User: The target is phosphatidylinositol 3,4,5-trisphosphate-dependent Rac exchanger 1 protein.

Target sequence: SNAIAEKGEKLYHMMMNKKVNLIKDRRRKLSTVPKCFLGNEFVAWLLEIGEISKTEEGVNLGQALLENGIIHHVSDKHQFKNEQVMYRFRYDDG

Starting nanobody, numbered sequentially: QVQLQESGGGLVQPGGSLRLSCSASGSGIIVTRMGWYRQALGKQRELVANIGMVGLPDYIDSVKGRFTISRDNAKNMVYLQMNSLKPEDTAVYFCNAQARPEGVLGDAYDYWGQGTQVTVSS

Predicted starting complex, target first:
Amino acid sequence: SNAIAEKGEKLYHMMMNKKVNLIKDRRRKLSTVPKCFLGNEFVAWLLEIGEISKTEEGVNLGQALLENGIIHHVSDKHQFKNEQVMYRFRYDDG
Amino acid sequence: QVQLQESGGGLVQPGGSLRLSCSASGSGIIVTRMGWYRQALGKQRELVANIGMVGLPDYIDSVKGRFTISRDNAKNMVYLQMNSLKPEDTAVYFCNAQARPEGVLGDAYDYWGQGTQVTVSS
Repeated sequence: SNAIAEKGEKLYHMMMNKKVNLIKDRRRKLSTVPKCFLGNEFVAWLLEIGEISKTEEGVNLGQALLENGIIHHVSDKHQFKNEQVMYRFRYDDG
Repeated sequence: QVQLQESGGGLVQPGGSLRLSCSASGSGIIVTRMGWYRQALGKQRELVANIGMVGLPDYIDSVKGRFTISRDNAKNMVYLQMNSLKPEDTAVYFCNAQARPEGVLGDAYDYWGQGTQVTVSS
């Protein structure tokens, strides 16, 4: 909804800060996945900055962002996981 | 240990407004999320609104457009502006703060205020 999209946009702008160091080009076998972030690093960061109080909330937020098209799984899967799984903001597609 | 102090409840006519305030105090803590729950007579406590340090609010559907939650991160204060109050908003409103020790990355603990009565009646 509008609330999740607003939150996603604000989080994206915070993540664009080079000191946060979550969004970057990453190698996967023979290819490079540009401007992606890892699910587990995103959840840890949300907890560190105080946006979530529990790890479970980070997974729920990631899933909401994915379901609302704010982020997408690099391999077009439909689950947000607190794992080394690559996601990308739609803002960075292109 | 975190202590919460609420204020702002009262009796108001339908269509009226009230503003609730709550402060969270404690040394060596990070207050991650703050919010308001309410409990009407004979019902379970339910979330009304909450807000994390990013500052974007979450609301239950029945209060959207009428209630506004905000927070002051520096003071660990949370506010609930309640407009267009209805009899069904009558309840004890509880401040909730989730907090953890500074320097310890992990799940936060829940802390609760004593509650403040809001009564909306003709």

Advisor: All structures and binding outcomes here are computed predictions, unsupported by experiment.

User: Would the nanobody bind better or worse after M to F at position 53, L to P at 56 and D to Y at 58?

Advisor: Far worse, by prediction. None of these CDR2 residues has a steady target contact beforehand, and the variant cannot be placed reliably. No single swap can be blamed.

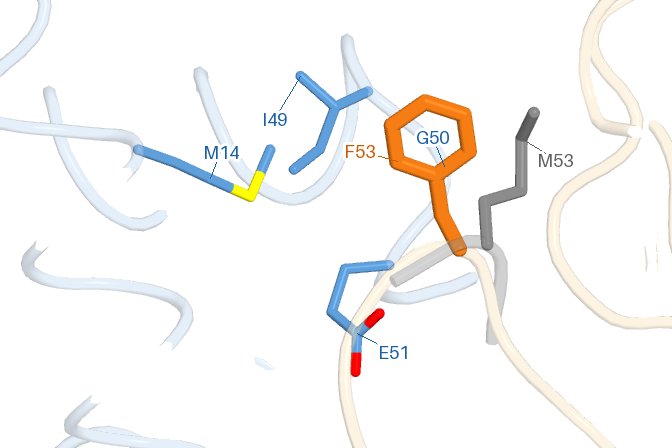
Binder position 53, M to F, near target M14, I49, G50 and E51, with old side chains gray, new ones orange and target residues blue. Dashes in these pictures mark polar contacts in a single prediction; the text counts only contacts that most of the models share.

User: True or false: T to V at position 32 would boost affinity.

Advisor: False; predicted affinity goes down. Binder T32, in CDR1, has no consistent contact, and valine leaves the pose uncertain. The two are similar in size, so the lost hydroxyl may matter.

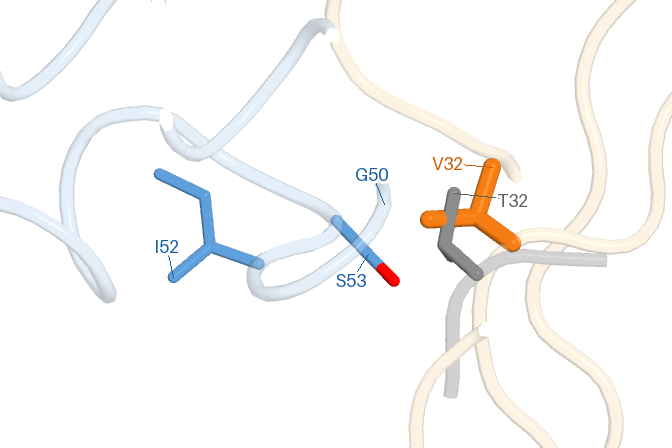
Binder position 32, T to V, near target G50, I52 and S53.

User: How does M to E at position 53 compare with the working design?

Advisor: It falls far short in predicted affinity, with no dependable pose. Binder M53 has no steady contact to lose, but a negative charge may sit poorly near target E51.

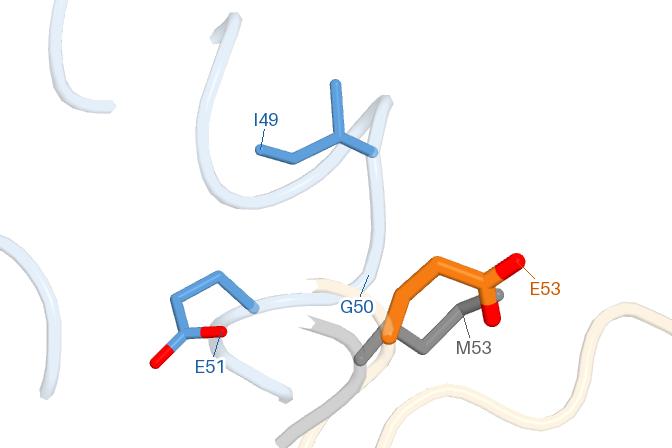
Binder position 53, M to E, near target I49, G50 and E51.

User: Do G to R at position 52, V to H at 54 and D to Y at 107 together improve binding?

Advisor: No, a large predicted regression. None of the original residues engages the target steadily, and the variant finds no convincing placement. All the replacements add bulk, but their effects cannot be separated.

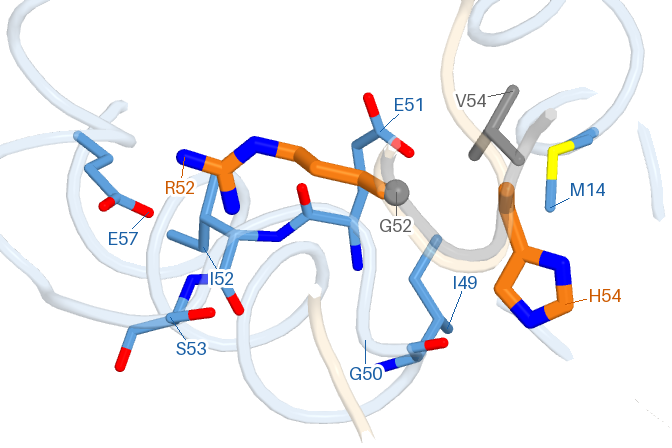
Binder swaps G to R at 52 and V to H at 54, overlaid on the earlier pose near target M14 and E51.

User: Is binding better after Q to A at position 98, or not?

Advisor: Better, as predicted, and this becomes the working design. In CDR3, Q98 has no stable contact, and alanine only grazes target S53. The gains come elsewhere: binder R33 packs against target I52, binder M53 meets target I49, and binder D107 hydrogen-bonds to target T55. The smaller side chain may let the loops settle.

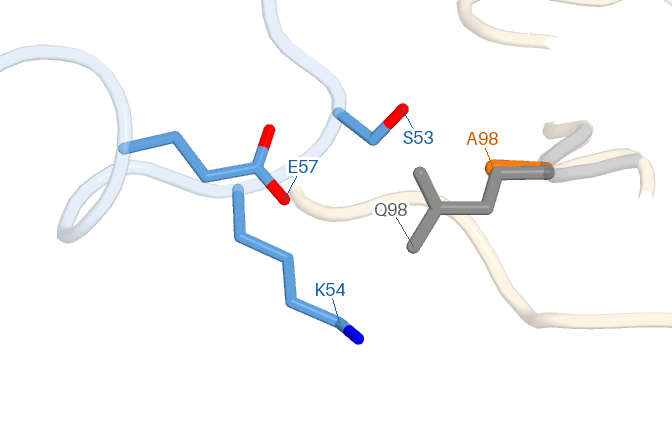
Binder position 98, Q to A, near target S53, K54 and E57.

User: Would it bind better or worse after L to R at position 56?

Advisor: Much worse, the predictions say. Binder L56 rests against E6, K7 and K10 on a target helix, while arginine yields no reliable pose. The lysines plausibly repel its positive charge.

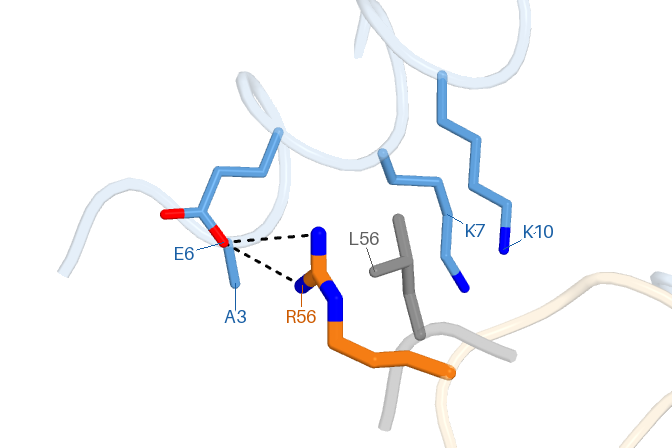
Binder position 56, L to R, near target E6, K7 and K10.

User: True or false: V to Y at position 104 would raise affinity.

Advisor: False; predicted affinity stays about level, so the working design keeps valine. Neither side chain at this CDR3 position touches the target steadily. Binder M53 loses its packing with target I49, at no evident cost.

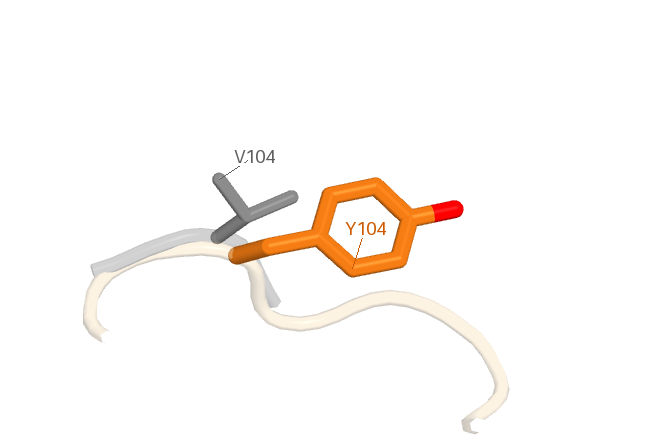
Binder position 104, V to Y, with no target residue close enough to draw.

User: How does T to F at position 32 compare with the working design?

Advisor: It falls well short in modelled affinity. Binder T32 now packs against target G50 and S53 and hydrogen-bonds to the serine; with phenylalanine, the pose becomes uncertain. The ring may crowd the site and, like valine, lacks a hydroxyl.

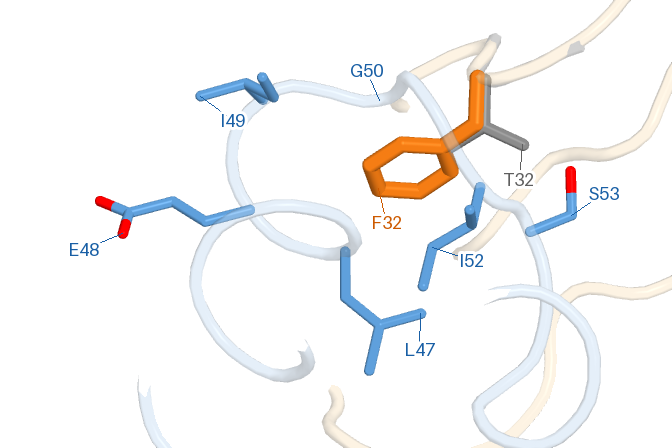
Binder position 32, T to F, overlaid on the earlier pose near target G50 and S53.

User: Do G to L at position 55, D to E at 107 and Y to E at 109 improve binding?

Advisor: Yes, a predicted improvement, and all are carried forward. Binder L55 only brushes target E51, as glycine does. Binder E107 preserves aspartate's packing on target K54 and hydrogen bonds to target T55, including its backbone. Binder E109 grazes target K54, where tyrosine has no steady contact.

The backbone of binder A108 gains a hydrogen bond to target K54, while binder M53 loses its packing with target I49. Extra negative charge near the lysine may help, but credit belongs to the group.

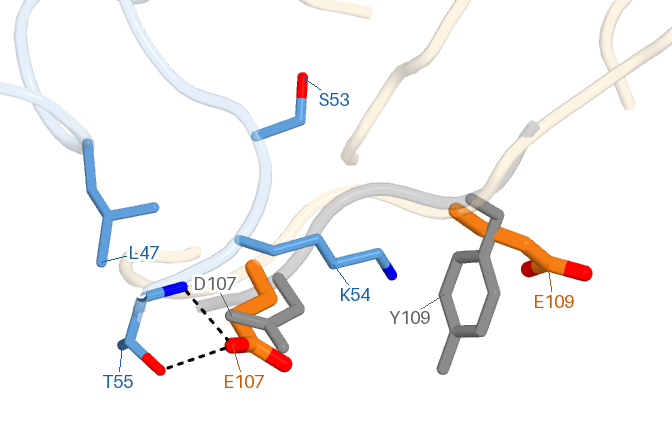
Binder swaps D to E at 107 and Y to E at 109, near target S53, K54 and T55.

User: Is binding better after R to Y at position 33, or not?

Advisor: No, it is predicted to be far worse, with no trustworthy pose. Binder R33, in CDR1, forms a salt bridge with target E51, hydrogen-bonds to that residue's backbone and packs against it and target I52. Its own backbone bonds to target S53. Tyrosine removes a like-charge approach to target K7, but losing the salt bridge probably matters more.

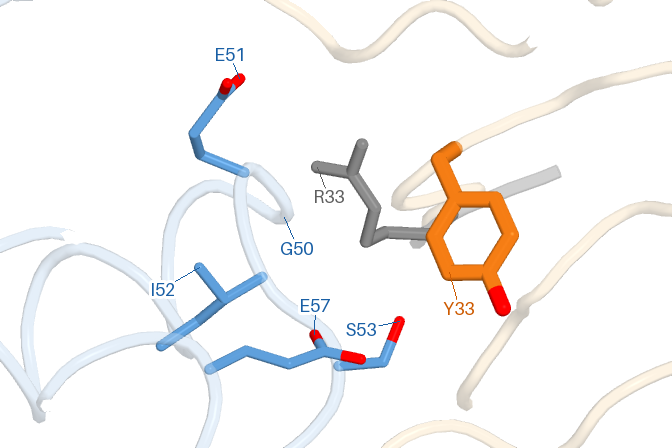
Binder position 33, R to Y, near target E51, I52 and S53.

User: Would it bind better or worse after E to Y at position 107?

Advisor: Worse, by prediction. Glutamate packs against target K54 and hydrogen-bonds to target T55, whereas tyrosine merely skims target S53. Binder R33 also loses its packing on target E51 and its bond to target S53, and binder A108 its bond to target K54. The carboxylate seems to help anchor the loop.

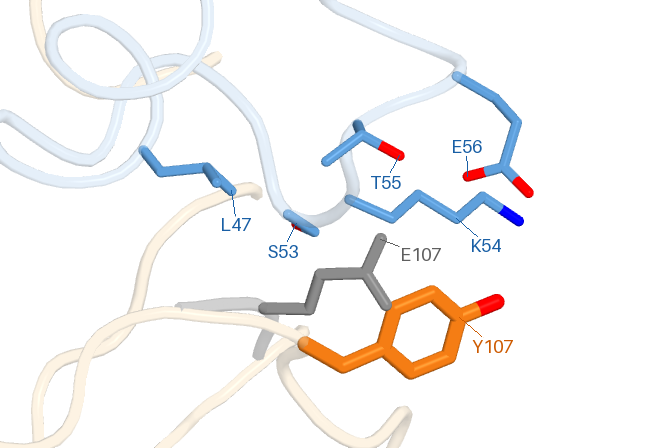
Binder position 107, E to Y, near target S53, K54 and T55.

User: True or false: A to I at position 98 would boost affinity.

Advisor: False; computed affinity drops sharply. Alanine lightly touches target S53, and isoleucine leaves the binder without a settled placement. Since alanine also beats glutamine, space here is probably tight.

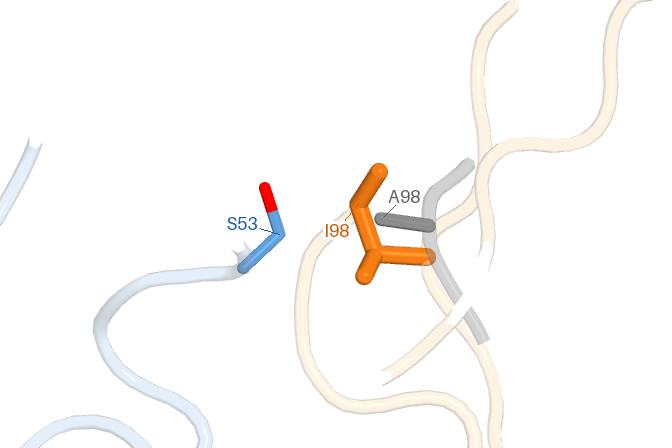
Binder position 98, A to I, near target S53.

User: How do G to N at position 52, A to V at 98 and R to S at 100 compare with the working design?

Advisor: Together they fall far short in predicted affinity, with no reliable pose. Binder G52 grazes target G50 and E51, binder A98 grazes target S53, and binder R100 hydrogen-bonds to the backbone of target L47 and E48. Serine's shorter reach or crowding at the other positions could be responsible.

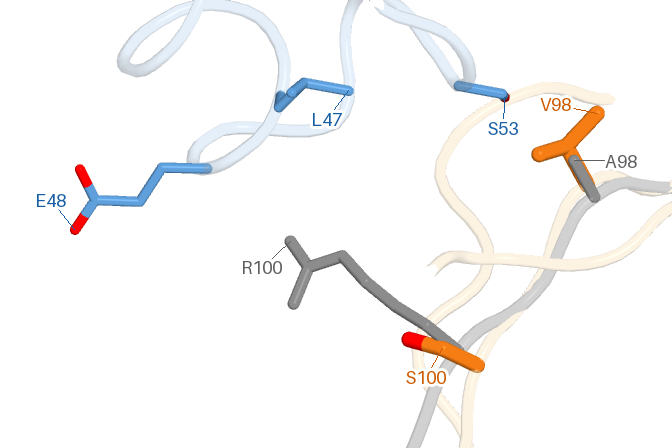
Binder swaps A to V at 98 and R to S at 100, overlaid on the earlier pose near target L47, E48 and S53.

User: Does G to P at position 52 improve binding?

Advisor: No, a large modelled regression. Proline packs against target E51, which glycine only brushes. However, binder T32 loses its packing on target S53, and binder R33 no longer packs on target E51 or bonds to its backbone. Glycine's small size or flexibility may let these neighbors fit.

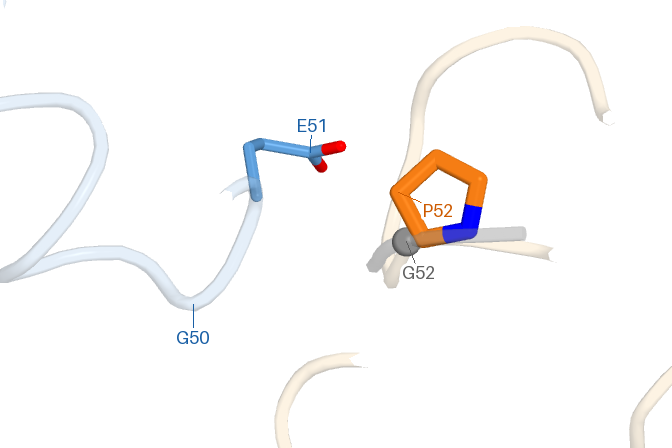
Binder position 52, G to P, near target G50 and E51.

User: Is binding better after L to P at position 56, or not?

Advisor: Better, in the predictions, so proline joins the working design. It keeps leucine's packing on target E6 and K7 but gives up target K10. The contacts don't explain the gain; proline may stiffen CDR2 in a useful shape. The same swap appears in the first design, which fares poorly with different companions and a different background.

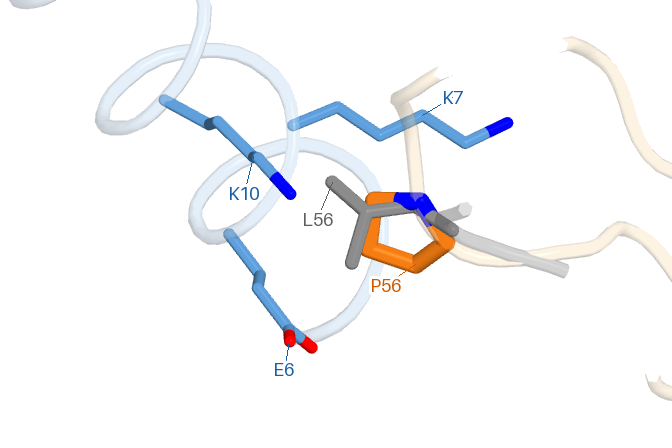
Binder position 56, L to P, near target E6, K7 and K10.

User: Would it bind better or worse after D to E at position 58, V to S at 104 and E to D at 107?

Advisor: Worse, as modelled, so none is kept. Binder position 58 retains its salt bridge with target K7, and 104 still has no steady contact. Binder D107 keeps glutamate's hydrogen bonds and its packing on target K54, but not its packing on target T55. Binder D110 gains a salt bridge with target K54, while binder A108 loses its bond to that lysine. Aspartate's shorter reach may contribute, though no swap is isolated.

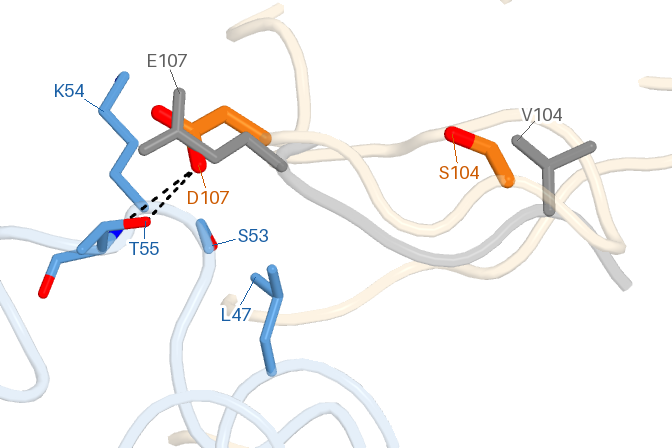
Binder swaps E to D at 107 and V to S at 104, with target K54 and T55.

User: Which design is best overall, and what does this target want?

Advisor: The best carries L55, P56, A98, E107 and E109. It is predicted to bind far better than the start, with a confidently modelled interface.

Its sequence: QVQLQESGGGLVQPGGSLRLSCSASGSGIIVTRMGWYRQALGKQRELVANIGMVLPPDYIDSVKGRFTISRDNAKNMVYLQMNSLKPEDTAVYFCNAAARPEGVLGEAEDYWGQGTQVTVSS

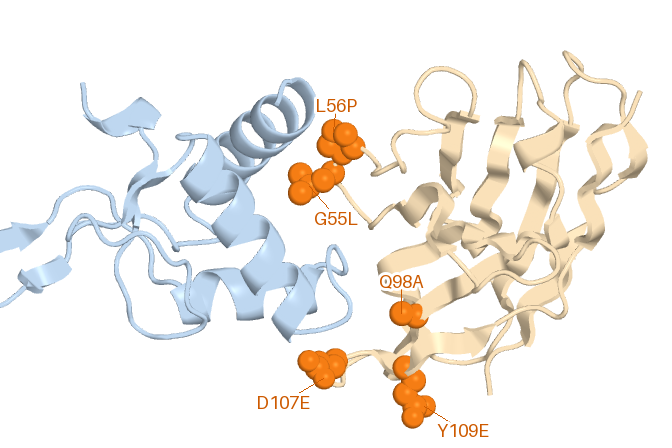
The final complex, target pale blue and binder pale orange, with side chains that differ from the start as orange spheres.

The predictions favor gripping the target's loop from G50 to K54 and its flanking helices. In CDR1, they favor a small hydroxyl-bearing residue at 32 for target S53 and arginine at 33 for target E51.

In CDR2, they favor glycine at 52 and proline at 56. The binder's backbone from 53 to 55 hydrogen-bonds to target E51, while nonpolar V54 and L55 pack against target M14 and L11, respectively. An acidic residue at binder position 58 pairs with target K7.

In CDR3, they favor tiny alanine at 98 and an acid at 107, possibly glutamate over aspartate, for target K54 and T55. Binder R100 bonds to the backbone of target L47 and E48, and binder A108 to target S53 and K54, though neither is tested alone.

On the binder, the predictions argue against valine or phenylalanine at 32, tyrosine at 33 or 107, proline at 52, glutamate at 53, arginine at 56 and bulk at 98.